The target is elongation factor Ts from Verrucomicrobiota, possibly just one domain of it: MSSITKEDVVNLREKTGAGLIDCKRALADSNGDMEEAISLLRKKGVASAAKKAGRDAGEGIIAQHLNADRSKGILVEVNCETDFVAKNEDFIAFSREVAQDLLGNPEIDLESKRTEQVAKIGENIRISRSESLAPSGNGVVESYVHTGAKVAVLIAISTESVLSEESNSKVLSLAKDLCMHIAATSPVCVSRDDIPSELVEKEKEIALAQAEGKPAQAIEKIVQGKLEKYFSTSCLLEQPFVKDPDHVIRDLLSSLGNEIGAEIGVERFIRFQVGEDS

The starting design is a 64-residue minibinder with three helices: MRRRRRRRRQFEIFKEIILELLSQGGISERALVALLRDADGDDVFAYFFRELAAEFRRRRRRRR

Computed backbone of the complex, before any changes:
């Protein structure tokens, strides 16, 4: 029967991050052998994470990261089981680290970091999806994370040329406003030409059903009007700007482009909401 | 029930973002009036604007 000292337990905790009770138990099970106790704790953490991996994890946050020059950025959905954990400082910090890691190296293996967090927090954790953006030519990225981190938007703005510092600042200000707008209104796409044809046909079928009972000569006009409304609510460029609804988004981009002497546009955006599949 | 929960959640996000824009001086009363003129459809966008307008009317009445 080995004697386990307080120093041994503290040393094991410092090396492993495990709780004091688990460290005491591991040292007891290893008869005070520090190296064996470390091995036992590693096996326990892996087994605990495997046991929890099948649990539903529908809560969580959206984490974001932009590189320093705003040439690329990422959104990541990191899930947990409860909203209490979603607000936990260690979980939020882990989620931000995941976003940084993935933007820096998309091939990074995060499984050991994930299982370590599962062991610390006691809930299943999933890195459910991530997506990065960079403009294909000149441009910048910007993001918005709504309070509570349940919704976030990442946008890529294309610019005709490399911009002055003053012009770039104006583009970033508009980009932030556009991210907030997208978070609020959930557009499907940037322009109507980007909408998958099957979605347009589905909306046409709905419009036809809603026009049932109308004179045949009026049906085409009614359907066309409903489709134009669908585009004005679903396509970012055609939406009224929530900050100034007298103008549509396309006009804001044109106006700023004229002001700064360089054409700008929205190349792409991503909107993640915790619990949504797409 | 799922559709109602989703619409309610979407409206709350919409409202919170609009209130944040107001606190930054981003929306004027003219913009709010324009929002009211556009609240004439039956899509979720029109619903959000009508609900927002009602909320601002309640807030203004309480301050007077």
């Amino acid at each position: 029967m080995s004697s386990i000292t307080k120093e041994d337990v503290v040393n094991l905790r410092e090396k492993t991050g495990a709780g004091l009770i688990d460290c005491k138990r591991a040292l007891a099970d290893s008869n005070g052998d520090m190296e064996e106790a470390i091995s036992l704790l590693r096996k326990k953490g892996v087994a605990s994470a495997a046991k929890k991996a099948g649990r539903d994890a529908g809560e969580g946050i959206i984490a974001q990261h932009l590189n320093a020059d705003r040439s690329k950025g990422i959104l990541v959905e990191v899930n947990c089981e409860t909203d209490f954990v979603a607000k936990n400082e260690d979980f939020i910090a882990f989620s931000r680290e995941v976003a940084q890691d993935l933007l820096g190296n998309p091939e990074i293996d995060l499984e050991s970091k994930r299982t370590e967090q599962v062991a610390k927090i006691g809930e299943n954790i999933r890195i459910s999806r991530s997506e990065s953006l960079a403009p294909s030519g000149n441009g910048v990225v910007e993001s918005y994370v709504h309070t509570g981190a349940k919704v976030a938007v990442l946008i890529a703005i294309s610019t005709e040329s490399v911009l002055s510092e003053e012009s770039n600042s104006k583009v970033l200000s508009l980009a932030k406003d556009l991210c907030m707008h997208i978070a609020a209104t959930s557009p499907v796409c940037v322009s109507r030409d980007d909408i998958p044809s099957e979605l347009v046909e589905k909306e046409k079928e709905i419009a036809l059903a809603q026009a049932e009972g109308k004179p045949a000569q009026a049906i085409e006009k009614i359907v066309q009007g409903k489709l134009e409304k669908y585009f004005s609510t679903s396509c970012l460029l055609e939406q009224p700007f929530v900050k100034d609804p007298d103008h549509v988004i396309r006009d804001l981009l044109s106006s700023l482009g004229n002001e700064i002497g360089a054409e700008i546009g929205v190349e792409r955006f991503i909107r993640f909401q915790v619990g949504e599949d797409s | 029930m799922r559709r109602r929960r989703r619409r309610r959640r979407q409206f709350e996000i919409f409202k919170e973002i609009i209130l944040e824009l107001l606190s930054q001086g981003g929306i004027s009363e003219r913009a709010l009036v324009a929002l009211l003129r556009d609240a004439d459809g039956d899509d979720v966008f029109a619903y959000f604007f009508r609900e927002l307008a009602a909320e601002f009317r309640r807030r203004r009445r309480r301050r007077r």

The site spans a target helix carrying Asp177, Met180, Ala183 and Ala184, strand residues including Tyr144 and Val151, and loops bearing His146 and the stretch from Pro240 to Asp246. Residues numbered above 64 are always the target's. All structures and binding effects here are computed, and none has been measured. Each step mutates the current lead, initially the starting design, and is compared with it.

Step 1, Arg9Phe/Ile13Ala/Ala31Val/Phe45Tyr, is a predicted loss. In the lead, Ile13 rests against the target's Val151 and Gln273, Ala31 against Pro245, and Phe45 against Thr185 and Thr233. Alanine may leave a gap, while valine and tyrosine need extra room. The variant has no reliable placement on the target, so these remain guesses.

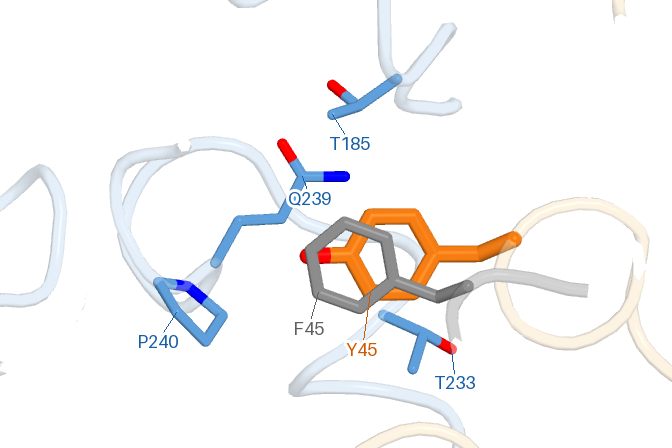
Phe45Tyr near Thr185 and Thr233, with the old side chain in gray, the new one in orange and target residues in blue. The close-ups each come from a single predicted structure, whose polar contacts are dashed; the discussion ignores those that don't recur across predictions.

Step 2, Ile17Ser/Phe48Ile, also scores below the lead. Ile17 sits centrally on the first helix, touching the target's Tyr144, His146, Met180, Ala183 and Ala184, whereas Phe48 only grazes Ala184. Small, polar serine probably covers this largely nonpolar patch poorly, though no dependable complex emerges to confirm it.

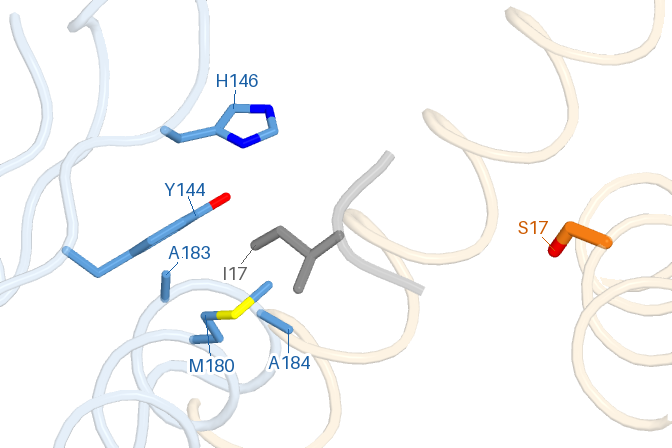
Ile17Ser, overlaid on the earlier design's pose, with Tyr144, His146, Met180, Ala183 and Ala184.

With Ile18Leu/Glu20Pro/Ala34Thr, step 3 is less likely to bind, by the model. Ile18 originally meets the target's Val242, and Glu20 hydrogen-bonds to Tyr144. The new pose is uncertain, but proline is a natural suspect: lacking a backbone NH, it tends to break helices.

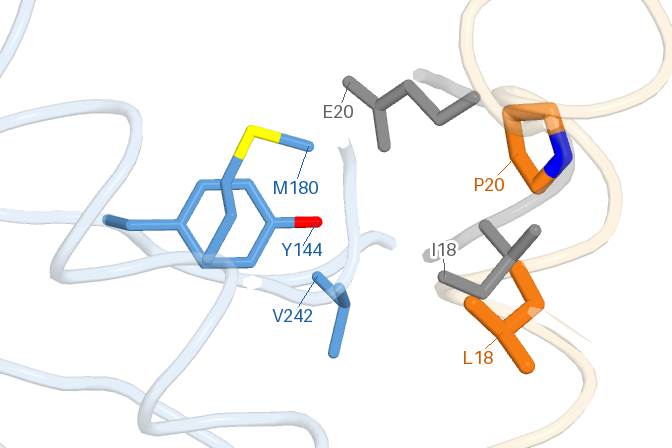
Glu20Pro and Ile18Leu with Tyr144, Met180 and Val242.

Step 4, Arg6Lys/Phe14Tyr, gives a poorer predicted binder. Arg6 has no stable contact at this stage, while Phe14 lies on the target's Ala184. Burying an unpartnered hydroxyl there could be costly, but the variant docks too ambiguously to tell.

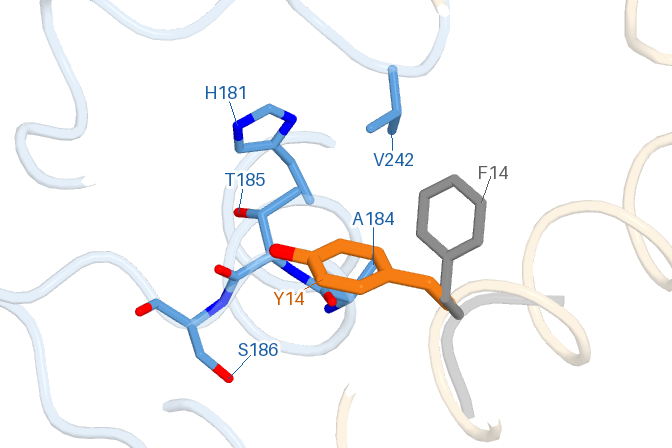
Phe14Tyr, overlaid on the earlier design's pose, near Ala184, Thr185 and Val242.

Glu20Tyr/Gly26Lys/Ile27Gln/Arg30Phe makes step 5 a predicted loss. It replaces Glu20's acid with a bulky ring, makes Ile27 polar where it leans on the target's Lys243, and puts a positive charge near that lysine. Any of these might hurt, and the model finds no convincing pose.

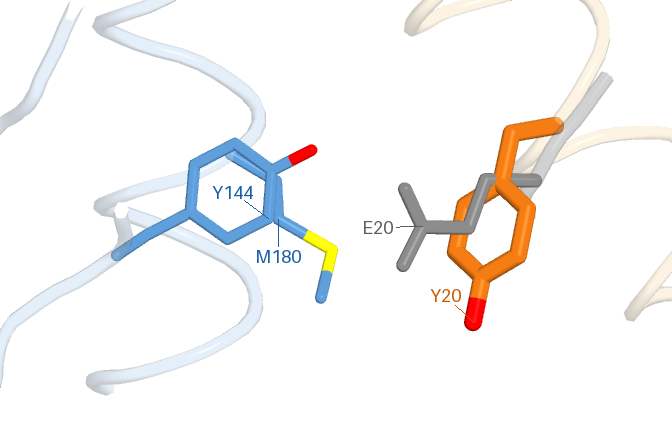
Glu20Tyr beside Tyr144 and Met180.

Step 6, Ile17Leu/Leu21Trp/Phe48Val, scores below the lead. Both Ile17 and Leu21 originally touch the target's Met180. Their replacements remain hydrophobic, so shape may be the difficulty, particularly tryptophan's bulk. Again the binding geometry is unresolved.

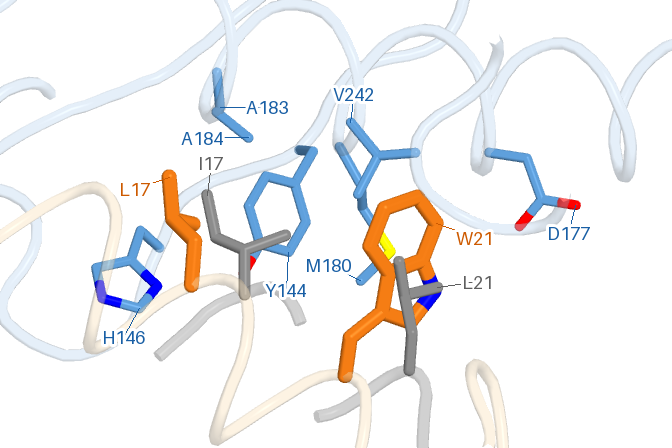
Ile17Leu and Leu21Trp near Asp177, Met180 and Ala184.

Step 7, Leu21Tyr/Ala34Arg/Leu35His, brings a predicted gain. Tyr21 keeps leucine's contact with the target's Met180, reaches Lys243, and hydrogen-bonds to the side chain and backbone of Asp177. On the second helix, His35 retains the contact with Pro245 and adds a hydrogen bond to Asp246; Arg34 has no steady partner. Rings that both pack and hydrogen-bond seem to suit these partly polar surfaces. All three mutations enter the lead.

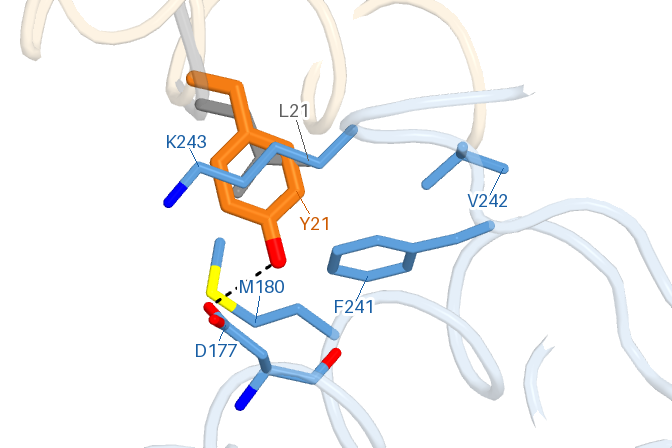
Leu21Tyr among Asp177, Met180 and Lys243.

Gly26Glu/Val33Leu, in step 8, yields a better predicted binder. Where glycine made no lasting contact, Glu26 extends from the binder's loop to lie along the target's Lys243 and form a salt bridge. Position 33 stays off the interface, so the charge pair is the likelier cause, although Tyr21 loses its bond to the Asp177 backbone. Both mutations are kept.

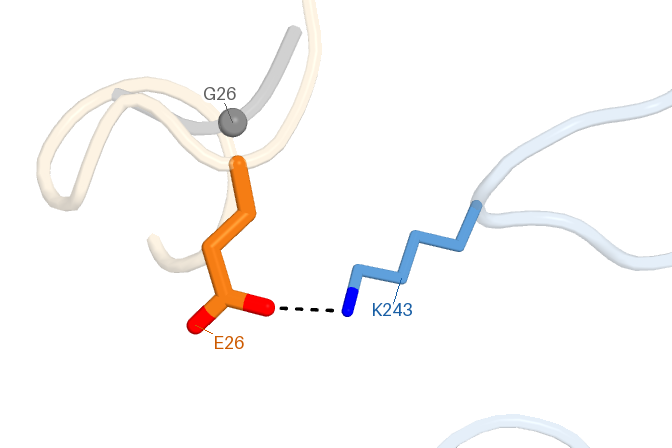
Gly26Glu next to Lys243.

Step 9, Glu20Ile alone, scores above the current lead and replaces it. By now Glu20 only brushes the target's Tyr144 and Met180, whereas isoleucine packs against Met180. A compact hydrophobe plausibly suits methionine better than an idle charge does. Elsewhere, Arg6 gains a salt bridge to Glu276 and Gln10 hydrogen-bonds to the backbone of Ala183 and Ala184, while Ile27 slips from Lys243 and His35 from Asp246. One mutation can shift the whole modelled interface.

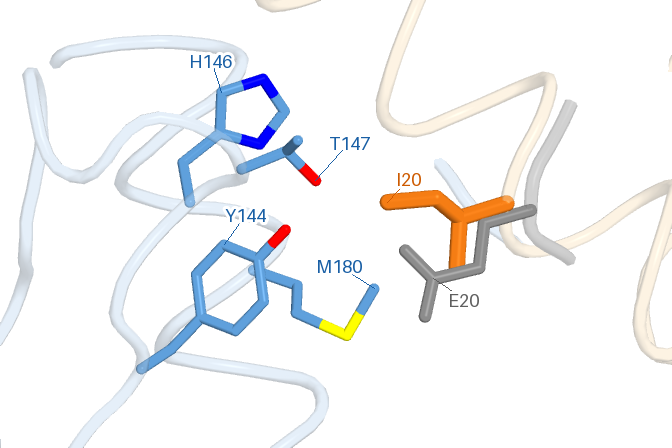
Glu20Ile with Tyr144, His146 and Met180.

Step 10, Arg6Glu/Tyr21Lys, is a predicted loss. Glu6 forfeits the salt bridge to the target's Glu276, whose charge it now shares. Lys21 pairs with Asp177 and still touches Met180, but also sits close to the positive Lys243. Neutral tyrosine may fit better between these opposite charges. The second helix also loses contacts, including Arg30's salt bridge to Asp246.

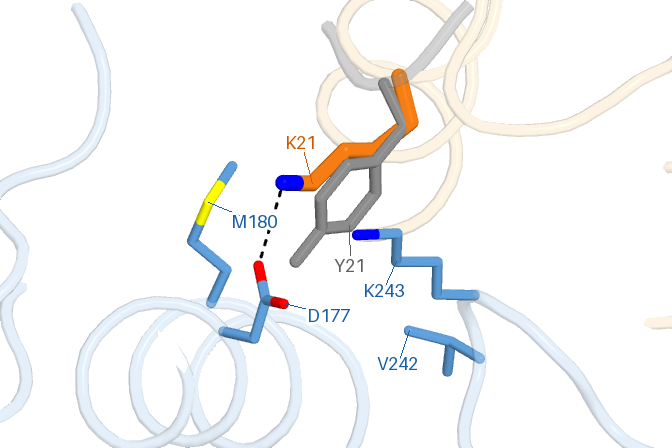
Tyr21Lys with Asp177, Met180 and Lys243.

Glu16Gln/Tyr21Phe/Arg30Asn/His35Leu leaves step 11 less likely to bind, by the model. Gln16 preserves the hydrogen bond to the target's His146. Phe21 still packs but has no hydroxyl for Asp177, Asn30 drops the salt bridge to Asp246, and Leu35 gives up histidine's contacts with Pro245 and Val242, including a backbone hydrogen bond. These polar losses may explain the result, though they cannot be weighed separately here.

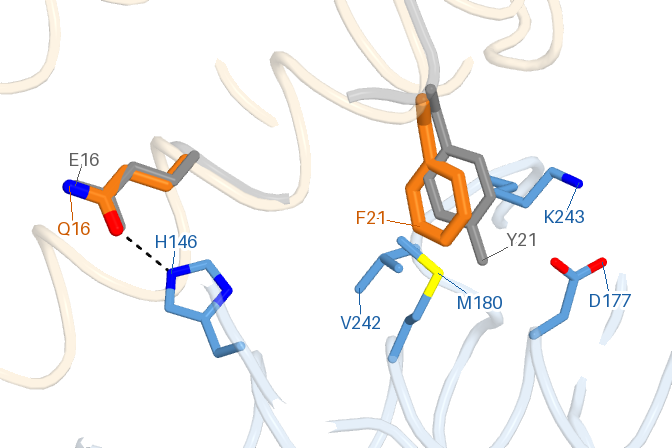
Tyr21Phe and Glu16Gln with His146, Asp177 and Met180.

Step 12, Arg30Thr, scores about level with the lead and is not adopted. Threonine hardly reaches the target's Asp246, so the salt bridge disappears at no evident cost. That pair seems dispensable, which points to the other mutations in step 11.

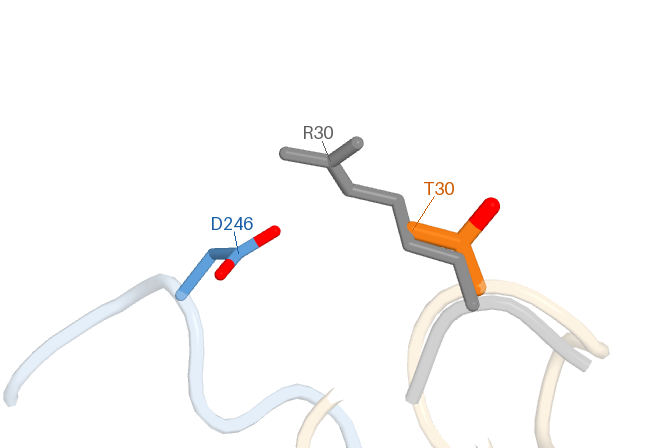
Arg30Thr near Asp246.

Step 13, Arg6His/Glu26Tyr, produces a poorer predicted binder. The shorter, mostly neutral His6 only skims the target's Glu276, and Tyr26 rests on Lys243 without pairing with its charge. Gln10 and Tyr21 lose hydrogen bonds too. Added packing by Phe45 apparently does not compensate.

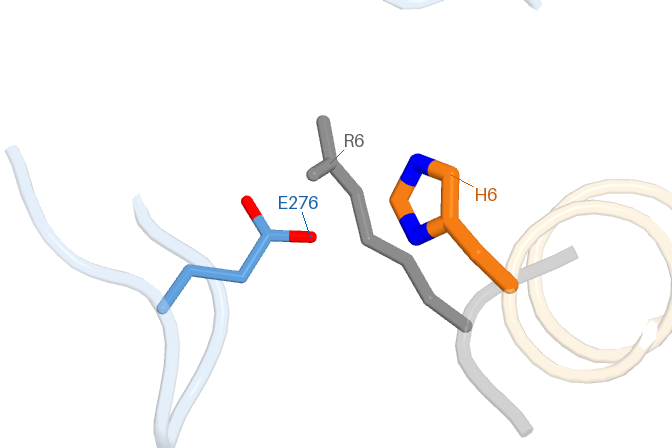
Arg6His near Glu276.

In step 14, Ile17Val/Gln24Arg/Arg61Ala leaves predicted binding essentially unchanged, and the lead stands. Val17 lets go of the target's His146 and Ala183 but holds Met180 and Ala184. Arg24 scarcely reaches Met180, and position 61 has no stable contact. Valine, nonpolar and beta-branched like isoleucine, appears to be tolerated.

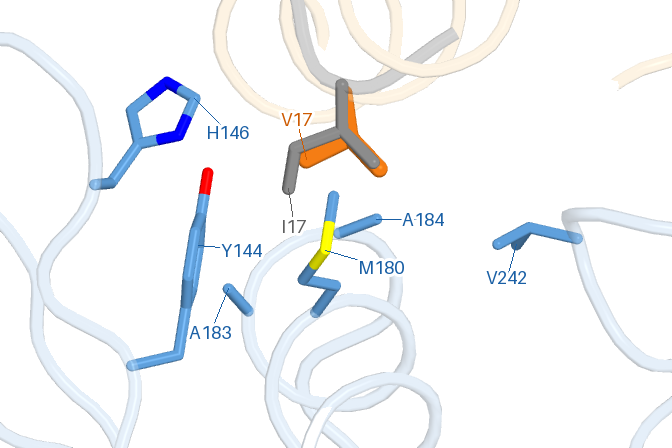
Ile17Val with His146, Met180, Ala183 and Ala184.

Step 15, Ile17Val/Gln24Arg/Ile27Leu/Asp38Leu, is a predicted gain, and all four mutations are carried forward. Val17 and Arg24 behave as in step 14, so the benefit probably comes from one or both leucines. Leu27 settles against the target's Lys243, which isoleucine was only grazing. Leu38 replaces an acid at the edge of Pro245 and packs on Pro240. Proline rings and lysine's hydrocarbon stem both offer surface for a hydrophobe.

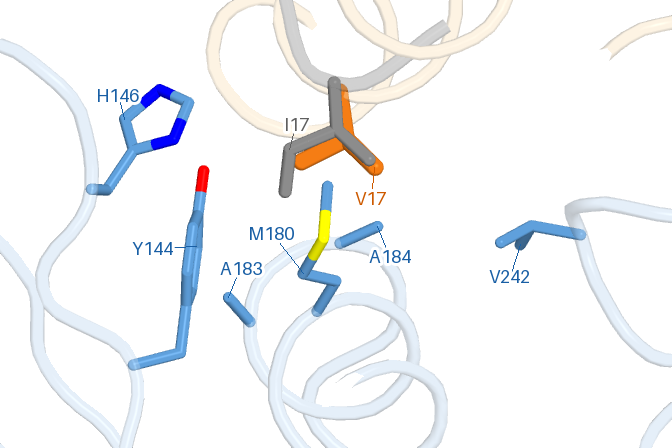
Ile17Val shown against Tyr144, His146, Met180 and Ala184.

Step 16, Arg6Lys/Arg9Glu, scores below the current lead. Lys6 keeps the salt bridge to the target's Glu276 but lacks arginine's hydrogen bond to Ser186, and position 9 stays at the fringe of Gln273. Leu38 also leaves Pro240, while the third helix gains contacts. Arginine's branched tip may matter for reaching both partners, though the charge reversal at position 9 could contribute.

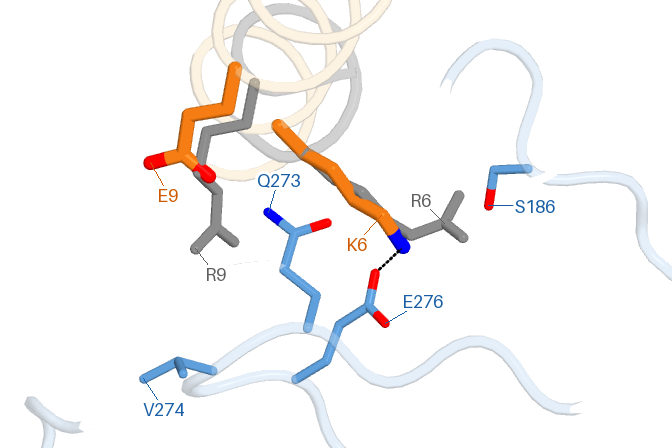
Arg6Lys and Arg9Glu with Ser186, Gln273 and Glu276.

The best design comes from step 15 and is a far better predicted binder than the start, with a confidently modelled interface. It carries Ile17Val/Glu20Ile/Leu21Tyr/Gln24Arg/Gly26Glu/Ile27Leu/Val33Leu/Ala34Arg/Leu35His/Asp38Leu.

Its sequence is: MRRRRRRRRQFEIFKEVILIYLSRGELSERALLRHLRLADGDDVFAYFFRELAAEFRRRRRRRR

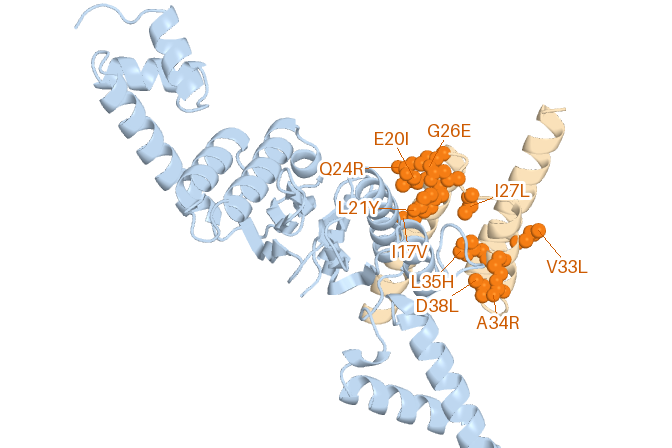
The final complex, with the target in pale blue, the binder in pale orange and side chains that differ from the start as orange spheres.

Against this target, the predictions favor a nonpolar face on the binder's first helix: Ile13 against the target's His146 and Val151, Phe14 and Ile18 against Val242, and compact hydrophobes at 17 and 20 over Met180. Around it they favor specific polar partners: Arg6 for Glu276 and Ser186, Gln10 for the Ala183 and Ala184 backbone, a hydrogen-bonding residue at 16 for His146, and Tyr21 for Asp177.

For the target's loop from Pro240 to Asp246, they favor Glu26 and Leu27 at Lys243, His35 at Val242 and Pro245, and Leu38 at Pro240. Arg34 ends up paired with Asp246, while position 30 can give up its salt bridge.

The predictions caution against proline in the first helix, shrinking or adding polarity to its nonpolar face, placing positive charge beside Lys243, and replacing Arg6 or Tyr21. Most of this evidence comes from combined mutations, so it is firmer for the overall pattern than for any single position.